# Side-chain swaps in a minibinder against an ArsR regulator

Target, the transcriptional regulator ArsR from Acetobacteraceae: MSAAARVRVFAHPHRLMILSRLLRGECTVGEIDAATGIGQPALSQQLAQLRRAETVRTRREARQIHYSLADAHVATCVRTIEVMFGGGRASAAAALVREGGLEPP

Starting minibinder, 88 residues: PNIKVIIEKEDGDKVEVVSLTSGSVEVKIKKEGDEDYVDVEFYDKNGEFLAPQNQKLDVKKGETFTKKFEFLDELDEVSIIKIMLVKN

Structure prediction before any mutation:
């Protein structure tokens, strides 16, 4: 897969929502749906695309399939996107930075 | 269409494909056991797992019911659909 194709994976609002939720830990399909509100069949389509791009991995436990970020590299990319584009975690970090006298971005 | 449907069920249960399109599959189900979900797994032509779906099977034992699962064109090259009646 080309580097451009890997970057394109993140350029979709549903995929970003899924990846952002997975930063907080692994989830079943149902948990992702509850957190994102994407719905079926769209959610299954996005999860398949994320798996094909090797941005998520799956683990079976009982009858459930659990999704997680594929590796720390993907996690870093997702965190960076959240910081650059105003994700909620960045807002808390920015407030702490202002309290500590660090330069804002 | 080159979509292969694989059905896993207990003896006595009946699962029949009644409609199959490029973006959906419908199955008619008669359960005889305690199964309470229909699990579906989509695979590509190479047997690589794509995605799952499931639906709660809120039907009485012995009743016949139809379940529809949609898989839009963006799942590109869905070639195998595995359908399972499960208790969970």
């Amino acid at each position: 897969m080309s580097a451009a194709a890997r970057v394109r994976v993140f350029a979709h609002p549903h995929r970003l929502m899924i990846l952002s939720r997975l930063l907080r830990g692994e989830c079943t399909v149902g948990e992702i749906d509850a957190a994102t509100g994407i719905g079926q069949p769209a959610l299954s389509q996005q999860l398949a695309q994320l798996r094909r791009a090797e941005t998520v991995r799956t683990r079976r436990e009982a009858r459930q399939i659990h999704y997680s970020l594929a590796d720390a590299h993907v996690a870093t990319c997702v965190r960076t996107i959240e910081v650059m584009f105003g994700g909620g975690r960045a807002s808390a970090a920015a407030a702490l930075v202002r309290e500590g006298g660090l330069e804002p971005p | 269409p080159n979509i292969k449907v694989i059905i896993e069920k207990e003896d006595g249960d009946k699962v029949e494909v009644v409609s199959l399109t490029s973006g959906s599959v419908e199955v008619k189900i008669k359960k005889e056991g305690d199964e309470d979900y229909v699990d579906v797994e989509f695979y590509d032509k190479n047997g690589e797992f794509l995605a799952p779906q499931n639906q709660k099977l809120d039907v009485k034992k012995g009743e016949t019911f139809t379940k529809k699962f949609e898989f839009l064109d963006e799942l590109d090259e869905v070639s195998i659909i595995k359908i399972m009646l499960v208790k969970n």

The target site combines a helical face, including Val29, Gly30, Ser44, Ala48 and Arg51, with strands and a loop carrying Arg60, Arg63, Gln64, Ile65 and Tyr67. All structures and outcomes here are computed, and none has been confirmed by experiment.

Every swap is in the binder, and each design is compared with the reference, the best so far. The first reference is the starting sequence, which has no reliably predicted placement on the target.

## 1. Y43I + D76A

This pair comes out behind in the prediction. It removes an aromatic ring from a binder strand and a charge from a loop, but neither version docks convincingly, so contacts cannot explain the decline.

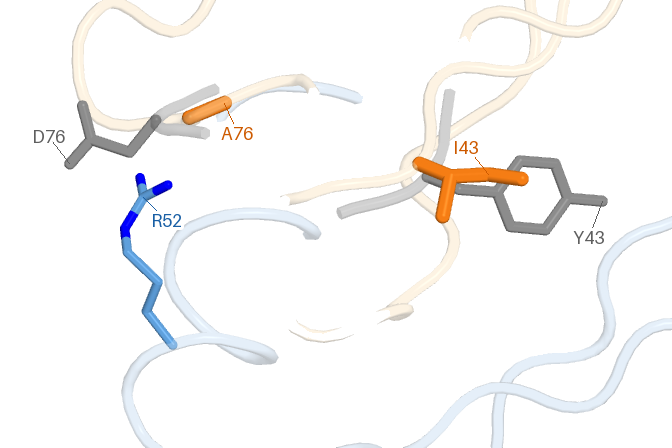
Y43I + D76A near target Arg52, with the old binder overlaid on the new pose; old side chains are gray, new ones orange and target residues blue. Throughout, dashed lines are the polar contacts of just the one model drawn; the description keeps to bonds found in a majority of the models.

## 2. E70T + F71Y + L72V

These neighbouring swaps are predicted to weaken binding. The binder's position remains uncertain, leaving no contacts to interpret.

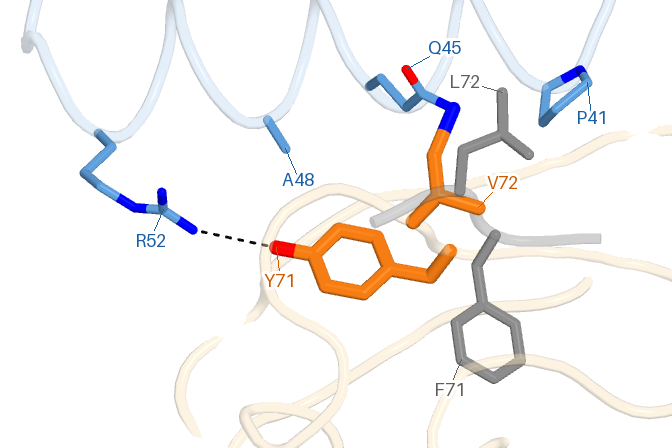
F71Y and L72V with target Pro41, Gln45, Ala48 and Arg52.

## 3. E10D + P52E

The design comes out far ahead in the prediction and becomes the reference. A definite pose emerges, with binder Asp10 forming a salt bridge to target Arg63. Binder Glu52 lies against the target's Val29, Ile65 and Tyr67, hydrogen-bonds to Tyr67 and makes a backbone hydrogen bond to Ser44. Replacing proline restores a backbone NH, which plausibly suits this strand, though either swap could drive the gain.

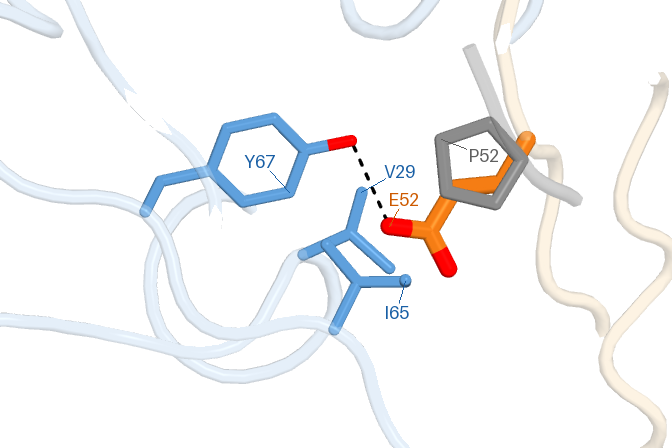
P52E with target Val29, Ile65 and Tyr67.

## 4. Y43N + E74R + E77R

Predicted binding weakens. Binder position 74 loses its salt bridge to target Arg52, Asn43 and Arg77 find no stable partner, and the pose shifts. Turning acids into bases probably suits this arginine-rich site poorly.

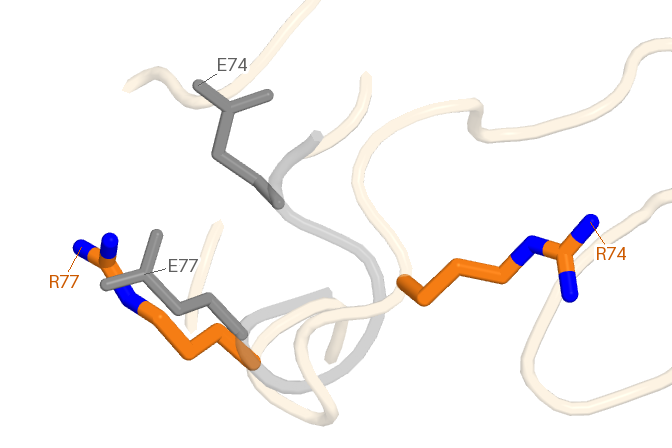
E74R and E77R, with the old binder overlaid on the new pose and no target residue near enough to draw.

## 5. E8T + L50M + E77D

The prediction is essentially unchanged, and the reference stays. Binder Thr8 rests on target Arg63 as glutamate did, position 50 remains peripheral, and position 77 stays unengaged. Binder Tyr43 gains a hydrogen bond to target Arg60, perhaps offsetting the loss of binder Glu74's salt bridge.

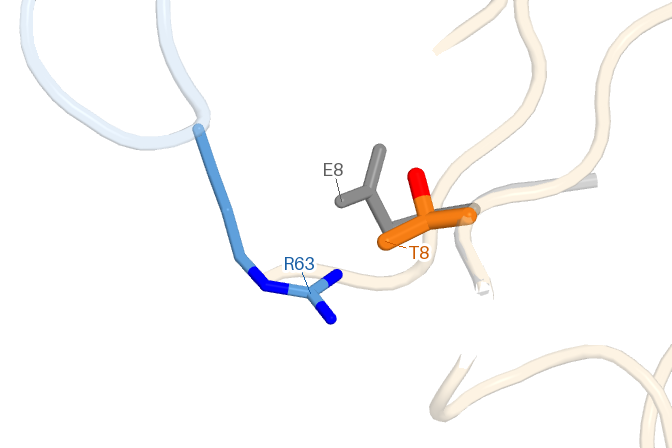
E8T beside target Arg63.

## 6. F49W + D73I

These swaps are predicted to weaken binding sharply, and the pose becomes unreliable. In the reference, binder Phe49 fits against the target's Arg51, Thr58 and Ile65, with a backbone hydrogen bond to Arg51, while binder Asp73 only grazes the target. Tryptophan may be too bulky, though it is not tested alone.

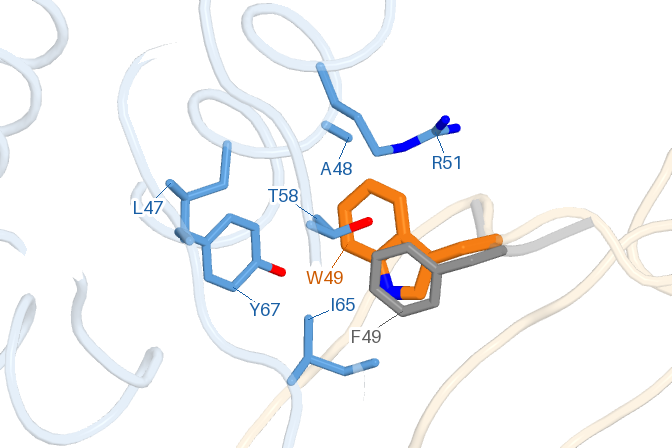
F49W overlaid on the earlier pose, with target Arg51, Thr58, Ile65 and Tyr67.

## 7. E41A + E77S + K82R

The prediction puts this design far behind. Binder Ala41 gives up glutamate's salt bridge to target Arg60 and its packing on Ile65. Binder Arg82 keeps a positive charge near that same arginine, and Ser77 makes no lasting contact. Losing the acid while keeping the repulsion is a likely cause.

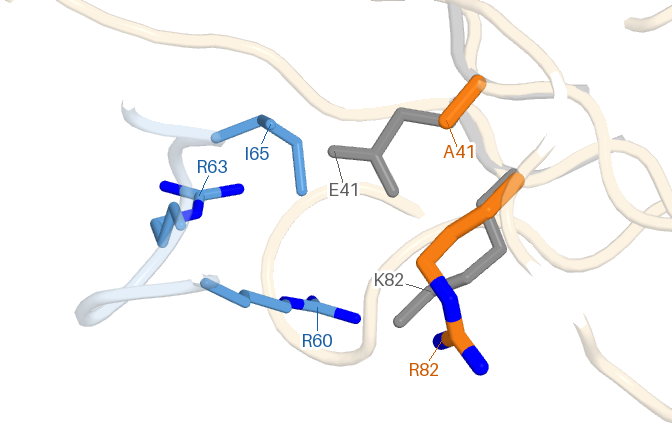
E41A and K82R with target Arg60, Arg63 and Ile65.

## 8. D39K + F49Y + K82H

This combination comes out behind in the prediction. Binder His82 relieves the like-charge pairing with target Arg60, and binder Lys39 hydrogen-bonds to the backbone of target Arg63. Binder Tyr49 keeps the ring's packing and bonds to target Tyr67, but loses the backbone bond to Arg51. Meanwhile, binder Glu52 loses its own bond to Tyr67, so the new hydroxyl may be displacing a useful partner.

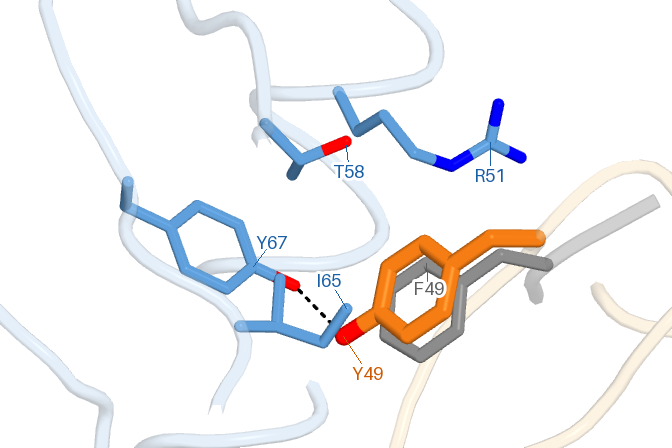
F49Y with target Arg51, Thr58, Ile65 and Tyr67.

## 9. E8D + L72F + V86L

Predicted binding falls steeply, with no dependable pose left. All three binder positions provide packing in the reference: Glu8 on target Arg63, Leu72 on target Ser44 and Gln45, and Val86 on target Arg63 and Gln64. Each swap preserves chemical character, which points to shape as the problem.

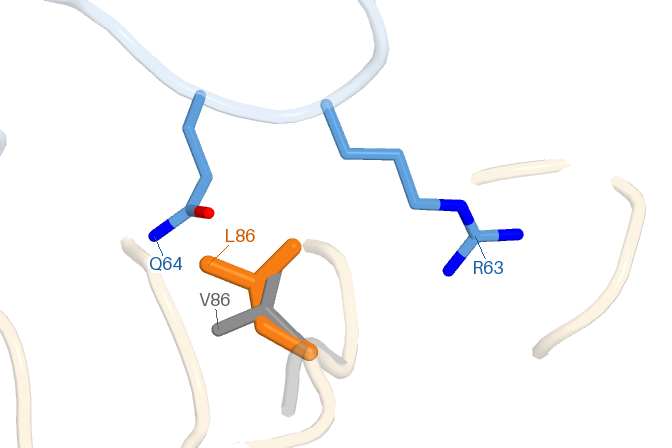
V86L overlaid on the earlier pose, with target Arg63 and Gln64.

## 10. D10E + N54M

The pair is predicted to weaken binding. Binder Glu10 still pairs with target Arg63, and binder Met54 touches target Val29 as asparagine did. However, the pose shifts and salt bridges rearrange, with binder Asp11 losing Arg63 and Asp13 gaining it. These exchanges offer no clear explanation.

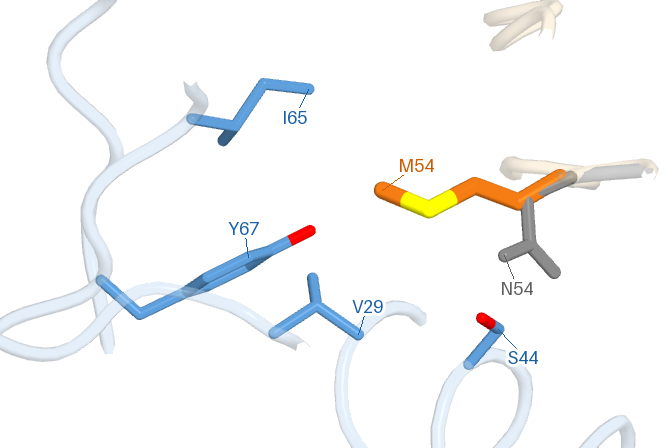
N54M with target Val29, Ser44, Ile65 and Tyr67, the old binder overlaid on the new pose.

## 11. D39S + E52D + V86I

This design moves ahead in the prediction and is carried forward as the reference. The shorter binder Asp52 keeps its packing on target Val29 and Ile65 and its hydrogen bond to Tyr67, with the backbone bond now going to Tyr67 instead of Ser44. Binder Ile86 packs much like valine, and Ser39 remains marginal. Elsewhere, binder Tyr43 bonds to target Arg60 and binder Lys82 no longer crowds that arginine. A snugger fit at 52 may contribute, but no swap is isolated.

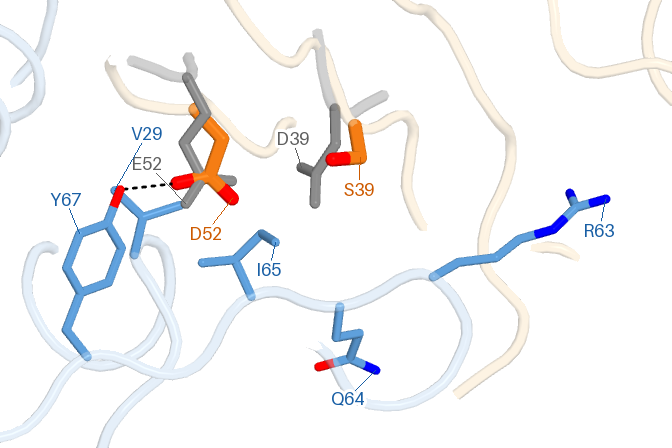
E52D and D39S with target Val29, Arg63, Gln64, Ile65 and Tyr67.

## 12. N54Q + E74Y + I86V

These swaps are predicted to strengthen binding, giving a new reference. Where binder Asn54 only touches target Val29, Gln54 also packs on Gly30 and hydrogen-bonds to the Gly30 backbone and Gln64, with a backbone bond to Gln40. The extra methylene probably brings its amide within reach.

Binder Tyr74 trades glutamate's hydrogen bonds to target Gln45 and Gln49 for one to Ser44, and spreads across the helix at Ser44, Gln45 and Ala48. Restoring binder Val86 leaves its partners unchanged, so 54 and 74 are the likelier contributors.

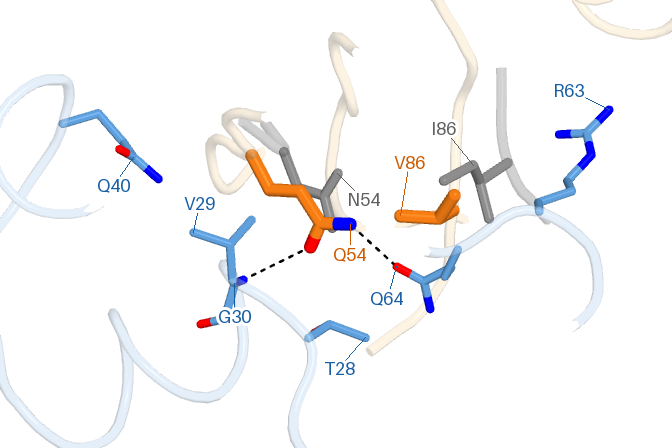
N54Q and I86V with target Val29, Gly30, Gln40, Arg63 and Gln64.

## 13. E8N + Y43Q + D52M

The design falls far behind in the prediction. Binder Met52 retains only the packing on target Ile65 and has no carboxylate to offer Tyr67. Binder Gln43 loses tyrosine's bond to target Arg60, and binder Asn8 merely brushes Arg60 and Arg63. The pose shifts, suggesting that the lost polar contacts help hold it in register.

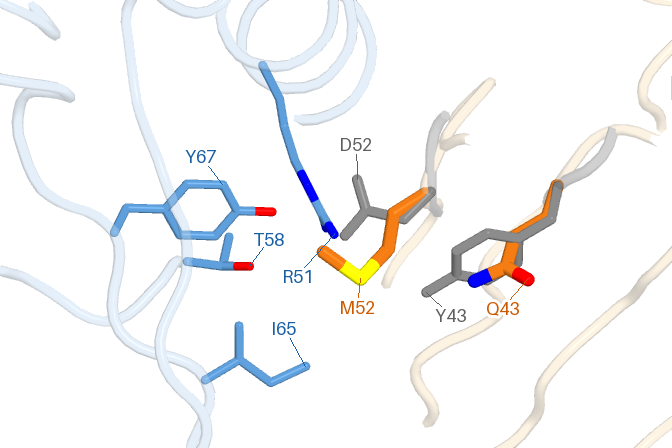
D52M and Y43Q with target Arg51, Thr58, Ile65 and Tyr67, the old binder overlaid on the new pose.

## 14. A51K + L75I

A large drop in binding is predicted, and the docking becomes uncertain. In the reference, binder Ala51 sits lightly against target Ser44 and Ala48, while binder Leu75 has no regular contact. Lysine may not fit beside the helix, although the swap at 75 could also disturb the binder's loop.

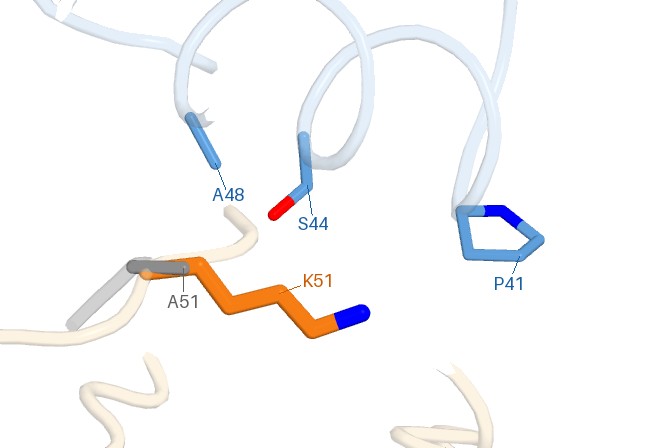
A51K overlaid on the earlier pose, with target Pro41, Ser44 and Ala48.

## 15. F49I + A51D + V86L

This trio lands far behind in the prediction, without a trustworthy pose. It removes the binder ring facing target Arg51 and Ile65, puts a charge beside the target helix, and reshapes the contact with target Arg63 and Gln64. Any of these could be responsible.

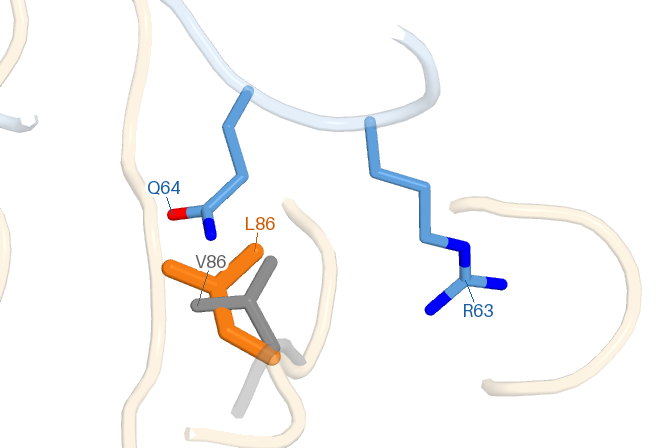
V86L overlaid on the earlier pose, with target Arg63 and Gln64.

## 16. Y37F + F49L + Y74S

Predicted binding is much weaker. Binder Phe37 loses tyrosine's contact with target Gly30, and binder Ser74 no longer engages the helix. Binder Leu49 keeps the backbone bond to target Arg51 and still touches Ile65, but stops packing against the arginine. The smaller side chains appear to cover too little surface.

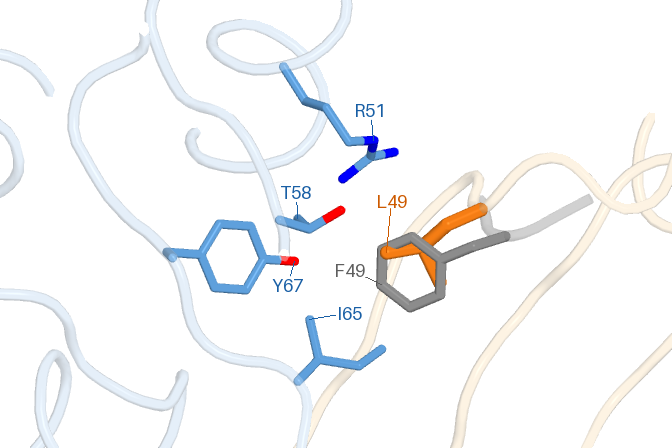
F49L with target Arg51, Thr58, Ile65 and Tyr67.

## 17. Y37F + Q54P

The prediction places this pair far behind and settles on no firm pose. Both binder positions contact target Gly30 in the reference. Proline lacks glutamine's side-chain amide and backbone NH, so it probably disrupts both the hydrogen-bond network and the strand, though Y37F may share the blame.

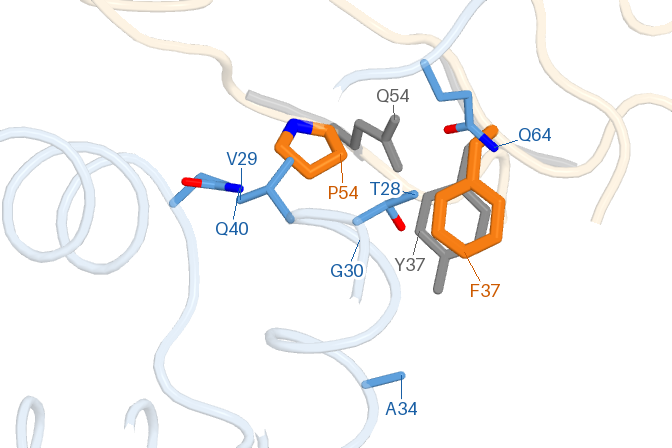
Q54P and Y37F overlaid on the earlier pose, with target Val29, Gly30, Gln40 and Gln64.

## 18. Y74H + M84Q + V86L

These swaps are predicted to weaken binding greatly, leaving the placement unresolved. They shrink the binder ring on the target helix and alter both Met84 and Val86, which rest on target Arg63. Every design with Leu86 loses its pose, hinting that this strand prefers β-branched valine or isoleucine, but other swaps always accompany it.

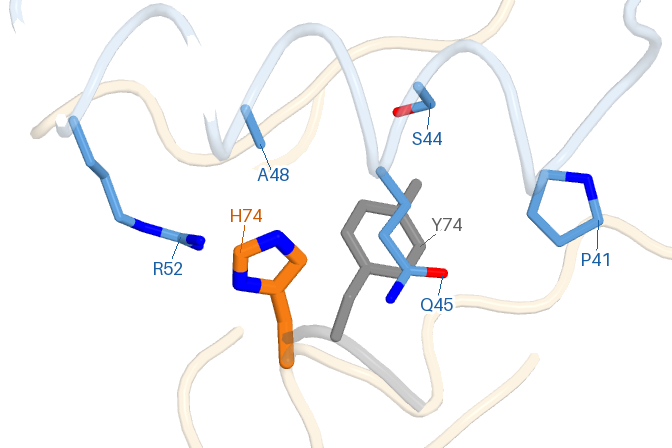
Y74H overlaid on the earlier pose, with target Ser44, Gln45 and Ala48.

## 19. D52E + Q54I + Y74S

The design comes out far behind in the prediction, in a shifted pose. Binder Glu52 keeps the bond to target Tyr67 but leaves Val29 and Ile65 for a salt bridge with Arg51. Binder Ile54 exchanges glutamine's network for packing on target Tyr67, and binder Ser74 loses the helix. Since glutamate at 52 serves well in design 3, the other swaps are the stronger suspects.

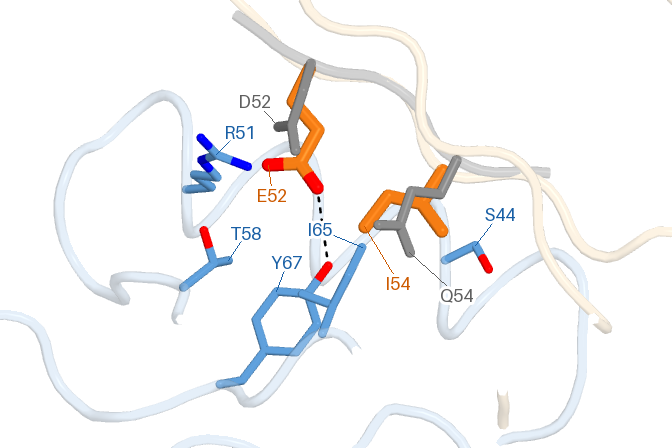
D52E and Q54I with target Ser44, Arg51, Ile65 and Tyr67, the old binder overlaid on the new pose.

## What this target wants

Design 12 is the best overall. It carries E10D + D39S + P52D + N54Q + E74Y, has a confidently modelled interface, and comes out far ahead of the start in the prediction.

Final sequence: PNIKVIIEKDDGDKVEVVSLTSGSVEVKIKKEGDEDYVSVEFYDKNGEFLADQQQKLDVKKGETFTKKFEFLDYLDEVSIIKIMLVKN

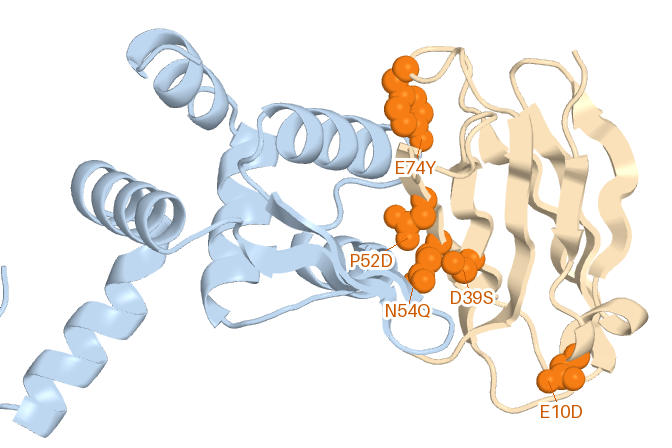
The final complex, with the target pale blue, the binder pale orange and side chains that differ from the start as orange spheres.

The predictions favor acids facing the target's arginines: binder Asp10 and Asp11 at Arg63, and binder Glu41, supported by Tyr43, at Arg60. At the centre, they favor binder Phe49 against target Arg51 and Ile65, a small residue at 51, an acid at 52 bonding to target Tyr67, and glutamine at 54 reaching target Gly30 and Gln64. Binder tyrosines at 37 and 74 cover the helices. The binder's last strand and tail hold target Arg63 and Gln64 through backbone bonds and packing, with valine or isoleucine at 86.

The predictions argue against replacing Phe49, placing charged side chains at 51, using proline at 52 or 54, shrinking Tyr74, putting leucine at 86 and removing the acid at 41. Because every design combines swaps, each of these preferences remains an inference.